Scientist: The target is a DeoR family transcriptional repressor of the fructose operon, from Bacilli: MLTEERHRYILDLLEEKDTVSVQEITEKLNHSESTVRRDLTQLESQQKLVRVHGGAKKRRRPSEEASMEEKTVKFSHSKDRIAQFAASLVEDNDVIYVDAGSTTFAMIPYLKDRPVTVVTNGVPHASLLADLHIETILLGGKIKQRTKAIIGPLTEQSLSRMYFTKAFMGMNGISVEYGLTTPDVEEASVKERAIRQANEPYILADSSKFGEVDFVKVADVEDCVLITDHLPQSSRKLTDITKVIEVQA

The starting design is a 66-residue minibinder: MRMSDAEKRELVEATGVDLKDAEGATLIVDPDNKVTVRIKDGDSEREVVIENATLEQIRLLVRGMR

Predicted structure:
């Protein structure tokens, strides 16, 4: 069955029943649960339905008062899926860089009990890593109050003498045309340096970051591997430029 | 993709996926350790599905795609 035919069937079923499970769809379409879950994620990214645990429900328009709970759960799950997968790539005895940011912060609990060393410029990241007894190096420098990221020439000088097996970076904009971008010049400098010092730099970004362009270019997309919950159709050309890992719900 | 011949053999032996002539690849990871490798070969695109992928297979795929 063609993907377009499956999608139409799923949407028709939702109009009839309001909520459907992955199991129901799998049984009716004779496709794997993994295929159905991927279909549901794609349809959600197109704003045609809402994912719920184990299935999907009919999308209501914003004016129909979509619950704040539903919106909060979606964003939380996306960051957690990305973070959990990224943490799974870490190998014993790695020396890794973990960038400041909320998605990278979600990685840290998954590093517990791992024999790794983490270098970070995130104040909250260092605090949690220390609480979990993970070997941590916090870069020195100026603390940017809004993001609690450490920035500046001391930070960059320290980075220039360090080498990482892997780096896990946040990013604000990911564009085919304009590359990897962020709003702040000082944060961009630290991000760029960390990417350059890593053998395997990874960008952790939910789907909302694609197509966005911010004030300062950090790096070319081709220099990094992208880890996301979903790559929007409008950004599919990124797969011609670099490697993309989609972590499905 | 710039893999040594030894790395290419290890990837094929561990995963069954050959990326030797691939122009691009996407890794789709599902919650049940099902991994779909979408491989671009010129004007065509194909998928290889790995059921119950091990963590080591996933790490090899990620390295091979880079």
């Amino acid at each position: 069955m063609l993907t377009e035919e499956r999608h139409r069937y799923i949407l028709d079923l939702l109009e009839e029943k309001d909520t459907v499970s992955v199991q129901e769809i799998t049984e009716k379409l004779n496709h794997s649960e993994s295929t159905v879950r991927r279909d549901l994620t794609q349809l959600e990214s197109q704003q045609k339905l809402v994912r719920v645990h184990g299935g999907a429900k009919k999308r209501r328009r914003p004016s129909e008062e979509a619950s704040m709970e539903e919106k909060t759960v979606k964003f939380s799950h996306s960051k957690d899926r990305i973070a959990q997968f990224a943490a799974s790539l870490v190998e014993d005895n790695d020396v890794i860089y973990v960038d400041a940011g909320s998605t990278t912060f979600a990685m840290i609990p998954y590093l517990k009990d791992r024999p790794v060393t983490v270098v970070t410029n995130g104040v909250p990241h260092a605090s949690l890593l220390a609480d979990l007894h993970i070997e941590t190096i916090l870069l020195g420098g100026k603390i940017k109050q809004r993001t609690k990221a450490i920035i500046g020439p001391l930070t960059e000088q320290s980075l220039s003498r360090m080498y990482f097996t892997k780096a896990f970076m946040g990013m604000n904009g990911i564009s085919v045309e304009y590359g990897l971008t962020t709003p702040d010049v000082e944060e961009a400098s630290v991000k760029e340096r960390a990417i350059r010092q890593a053998n395997e730099p990874y960008i952790l970004a939910d789907s909302s970051k694609f197509g966005e362009v911010d004030f300062v270019k950090v790096a070319d997309v081709e220099d990094c591997v992208l880890i996301t919950d979903h790559l929007p159709q409008s950004s599919r050309k990124l797969t011609d430029i670099t490697k993309v890992i989609e972590v499905q719900a | 993709m710039r893999m040594s011949d030894a790395e290419k053999r290890e990837l094929v032996e561990a995963t069954g996926v050959d990326l030797k002539d691939a122009e691009g690849a996407t890794l789709i990871v599902d919650p049940d350790n099902k991994v779909t490798v979408r491989i671009k070969d010129g004007d065509s695109e194909r998928e290889v599905v790995i059921e119950n992928a091990t963590l080591e297979q996933i790490r090899l795929l990620v390295r091979g795609m880079r």

Where do they meet?

Colleague: The structures are modeled, so every effect on binding is a prediction rather than a measurement. The binder's first strand pairs with a target strand through backbone hydrogen bonds to V244, E246 and Q248. Its second helix rests on the target's F85, S88, L89, Y202 and I245, and its second strand faces the target's R236 and D240.

Scientist: What does the swap E23R do?

Colleague: It gives a better predicted binder, which becomes the incumbent. The binder's loop glutamate has no lasting contact, whereas R23 makes a backbone hydrogen bond to target K243. Binder A25 also pairs with target T242 and V244, so longer strand pairing may explain the gain.

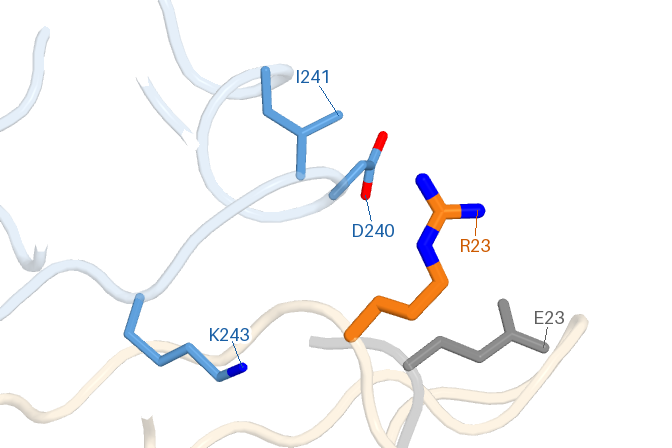
E23R near target D240, I241 and K243, with the old binder overlaid on the new pose, the old side chain gray, the new orange and target residues blue. Here and below, any dashes link polar atoms that lie close in one sampled model; the description keeps to bonds found in a majority of the models.

Scientist: And I28T, in the first strand?

Colleague: Predicted binding is about the same, so I28 stays. Both side chains lie against target Q248, suggesting that this contact tolerates a smaller, more polar residue.

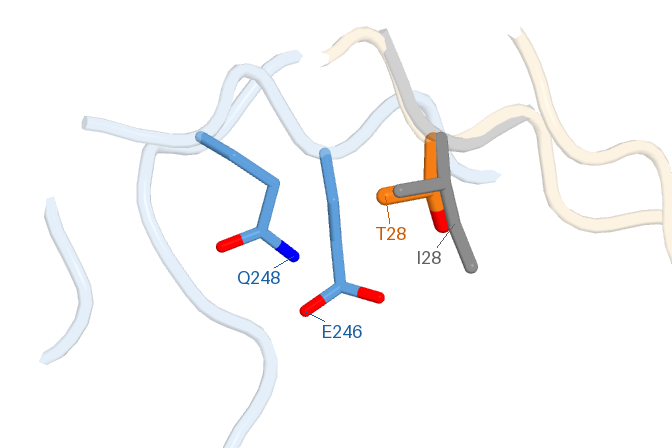
I28T beside target E246 and Q248.

Scientist: What about G24A, L27M and D30R together, along that strand?

Colleague: That is a far better predicted binder, and all three carry forward. Where glycine only grazes the target, A24 nestles against its D240, I241 and T242. M27 keeps leucine's backbone bonds but loses the packing on target I245, and R30 touches target Q248 less than aspartate does. This trial alone cannot divide the credit.

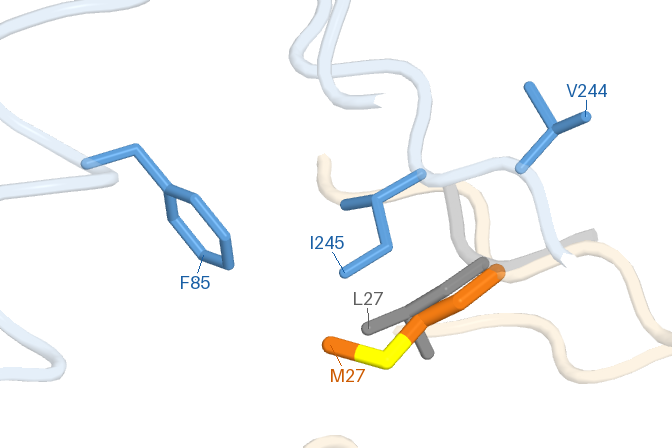
L27M with target F85, V244 and I245.

Scientist: How does A25L fare, also in the first strand?

Colleague: It is a far poorer predicted binder. The backbone bonds to target T242 and V244 persist, and leucine adds contact with target K243. The extra bulk may fit badly, but the contacts don't explain the loss.

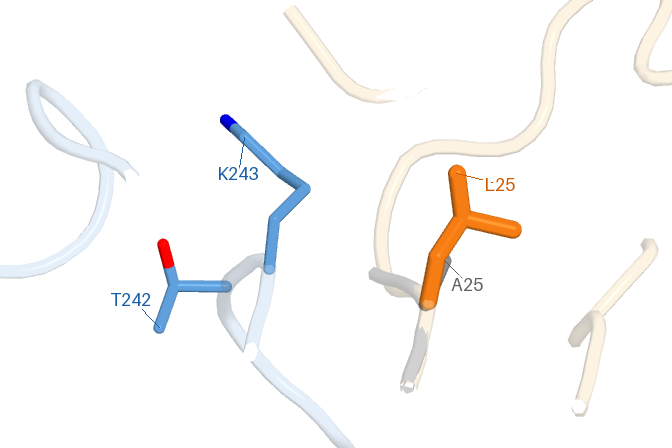
A25L next to target T242 and K243.

Scientist: Further along the strand, what of V29R?

Colleague: A far poorer predicted binder results. Like valine, arginine lies against target F85 and pairs with target E246 and Q248. Placing a charge against that hydrophobic ring may be costly.

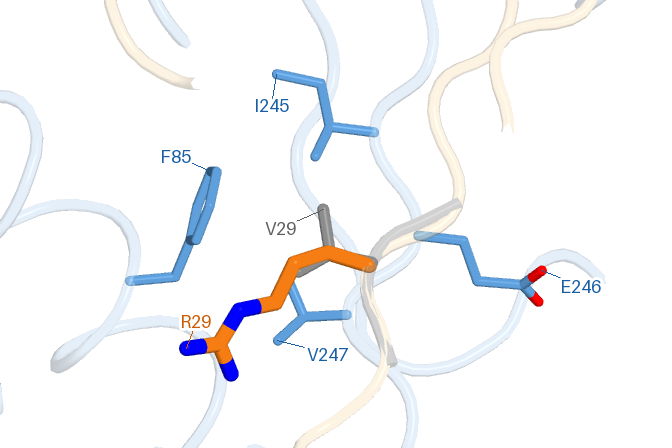
V29R among target F85, I245, E246 and V247.

Scientist: What happens with K40L, in the second strand?

Colleague: The design becomes a far poorer predicted binder. Lysine forms a salt bridge with target D240. Leucine still touches that aspartate but cannot balance its charge, which probably accounts for the drop.

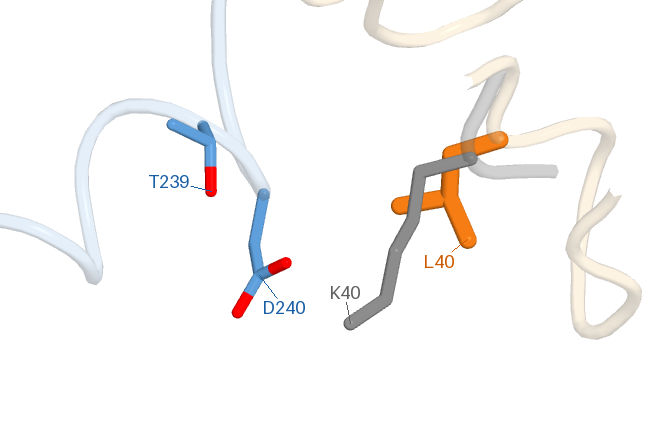
K40L with target T239 and D240.

Scientist: And M65E, at the end of the second helix?

Colleague: It makes a poorer predicted binder. Methionine rests on target K243 and I245, while glutamate finds no stable partner, plausibly because a carboxylate suits that nonpolar contact badly. Binder A24 loses its packing too, although binder A22 and L61 gain backbone bonds to target K243.

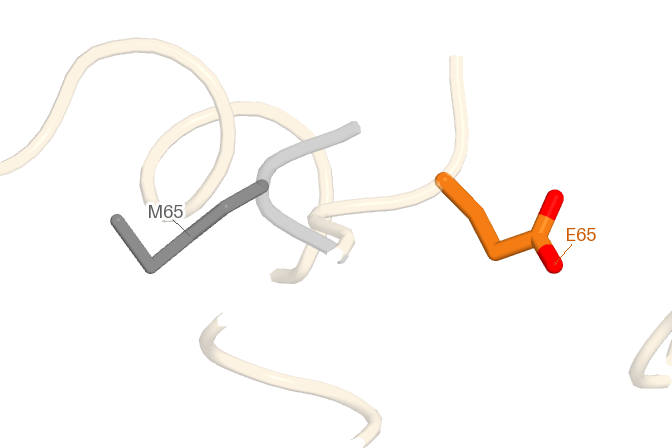
M65E, with the old binder overlaid on the new pose.

Scientist: What if A24G restores the original glycine?

Colleague: That is a poorer predicted binder, so alanine stays. Its snug contact with target D240, I241 and T242 fades to a light touch. This isolates one part of the triple swap: the methyl group appears to help, through packing or by steadying the strand.

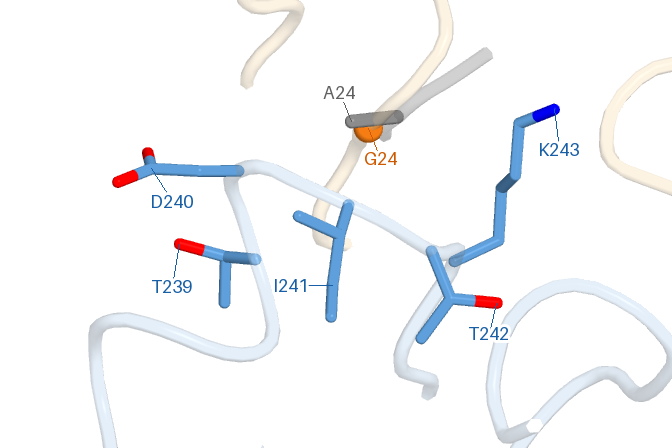
A24G alongside target T239, D240, I241, T242 and K243.

Scientist: How does V29Y compare with the incumbent?

Colleague: It comes out a poorer predicted binder, though the drop is smaller than with arginine. Tyrosine keeps valine's backbone bonds and contact with target F85, and also reaches target V247. Both replacements are larger and more polar, so compact, strand-favoring valine seems the better fit.

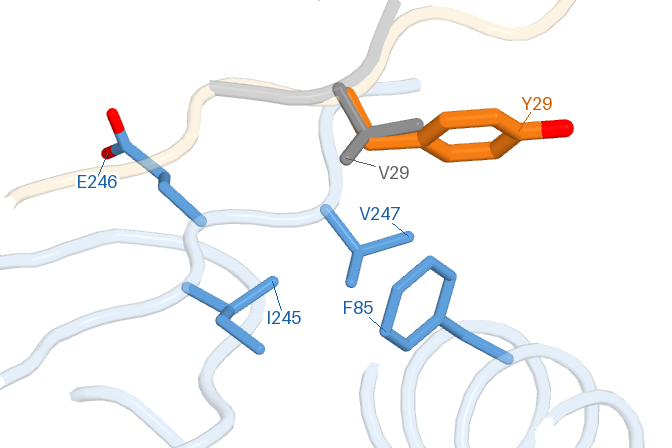
V29Y among target F85, I245, E246 and V247.

Scientist: What does K40R give?

Colleague: A poorer predicted binder, although the salt bridge to target D240 survives. Arginine costs less than leucine, which suggests that charge matters. The contacts don't show why lysine is preferred to arginine.

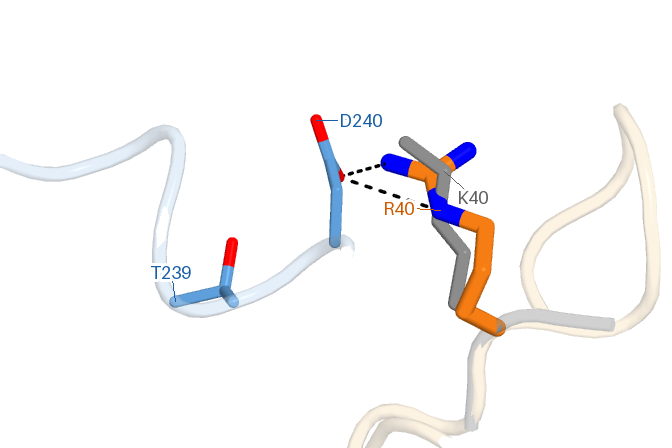
K40R with target T239 and D240.

Scientist: And R38W, on the same strand?

Colleague: That swap yields a far poorer predicted binder. R38 sits near target R236, a like charge, and tryptophan removes that apparent repulsion without finding a lasting contact of its own. The interface contacts leave this loss unexplained.

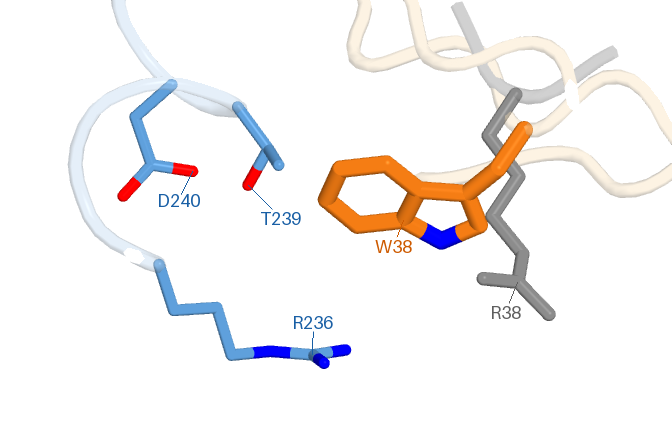
R38W near target R236, T239 and D240.

Scientist: What about V62A, in the second helix?

Colleague: It is a better predicted binder and the new incumbent. Alanine keeps valine's contacts with target L89 and Y202 but gives up I245. Binder M27 now reaches that isoleucine, and binder R63 meets target E200. A smaller side chain may let the helix settle more comfortably.

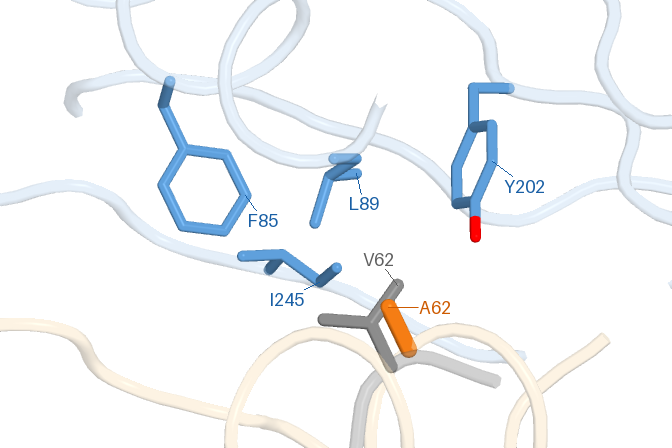
V62A facing target F85, L89, Y202 and I245.

Scientist: How does R30K do, at the end of the first strand?

Colleague: It is an equally good predicted binder, more or less, and the incumbent keeps R30. Either side chain only brushes target Q248, so there seems little to disturb.

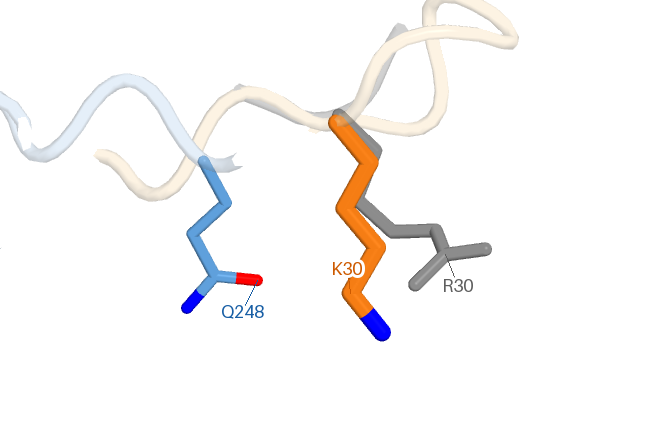
R30K beside target Q248.

Scientist: What comes of M27E in the first strand, with I58V and R59H in the second helix?

Colleague: A far poorer predicted binder, with no reliable placement on the target. In the incumbent, M27 lies against target I245 and I58 against target F85, while R59 hydrogen bonds to the backbone of target S88 and V90. Adding charge beside a hydrophobic residue and shortening the helix side chains could all hurt, but no single swap can be blamed.

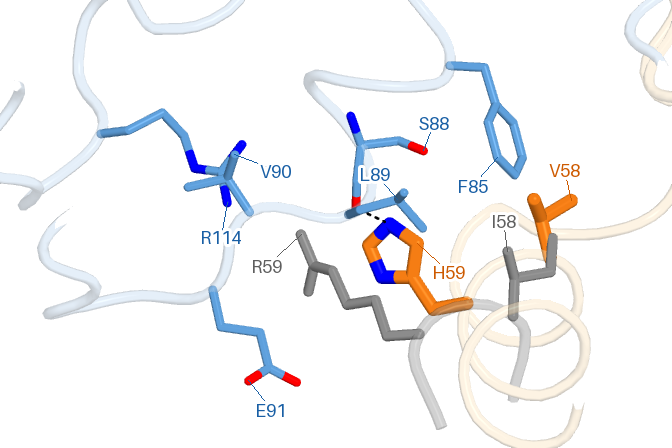
R59H and I58V with target F85, S88, L89, V90, E91 and R114.

Scientist: And the trial of A62I?

Colleague: It produces a far poorer predicted binder. Isoleucine touches target I245 as well as alanine's partners, L89 and Y202, while binder R63 loses target E200, among other shifts. With alanine ahead of both valine and isoleucine, the likely preference is for a small, helix-favoring residue.

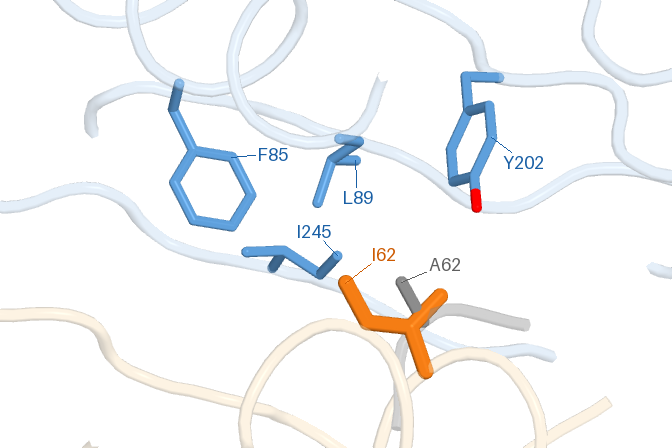
A62I facing target F85, L89, Y202 and I245.

Scientist: What about R23K, in the loop before the first strand?

Colleague: Predicted binding is essentially unchanged, and R23 stays. In this incumbent, arginine only skims target I241, T242 and K243, and lysine does likewise with the same charge.

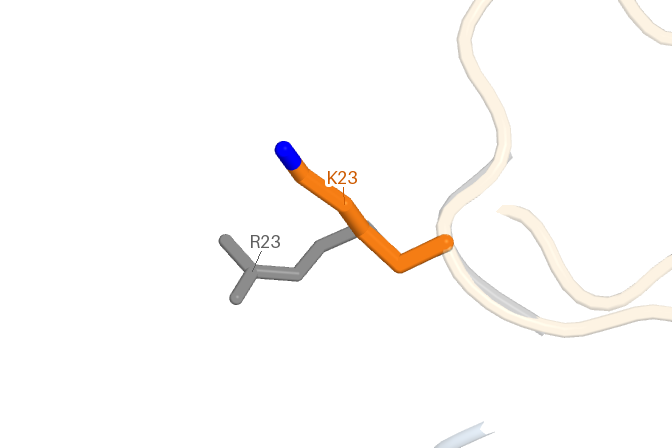
R23K in close-up.

Scientist: Which design is best overall?

Colleague: The one carrying E23R, G24A, L27M, D30R and V62A, a far better predicted binder than the start, with a confidently modeled interface: MRMSDAEKRELVEATGVDLKDARAATMIVRPDNKVTVRIKDGDSEREVVIENATLEQIRLLARGMR

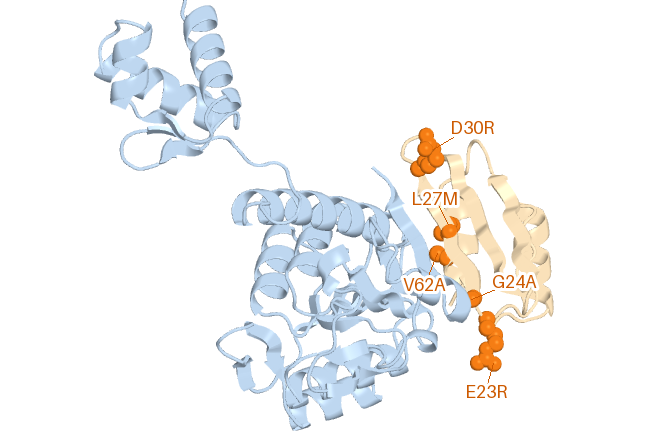
The whole final complex, with the target pale blue, the binder pale orange and side chains that differ from the start as orange spheres.

Scientist: So what does this target want from a binder?

Colleague: The predictions favor a strand whose positions 25, 27 and 29 pair with the target backbone from T242 to Q248. Compact side chains suit it at three places: alanine at 24 and 25, and valine at 29 against target F85. Just before the strand, arginine at 23 is preferred to glutamate, and lysine serves about as well.

They also favor a helix covering the target's hydrophobic patch, with alanine at 62 against target L89 and Y202, and methionine at 65 against target K243 and I245. Binder M27, I58 and R59 are worth keeping, though the evidence concerns them as a group. On the second strand, the preference is for lysine at 40, opposite target D240, and arginine over tryptophan at 38.

The predictions disfavor glycine at 24, extra bulk at 25, 29 or 62, glutamate at 65 and loss of the positive charge at 40. A larger side chain can touch more of this target and still make a poorer predicted binder.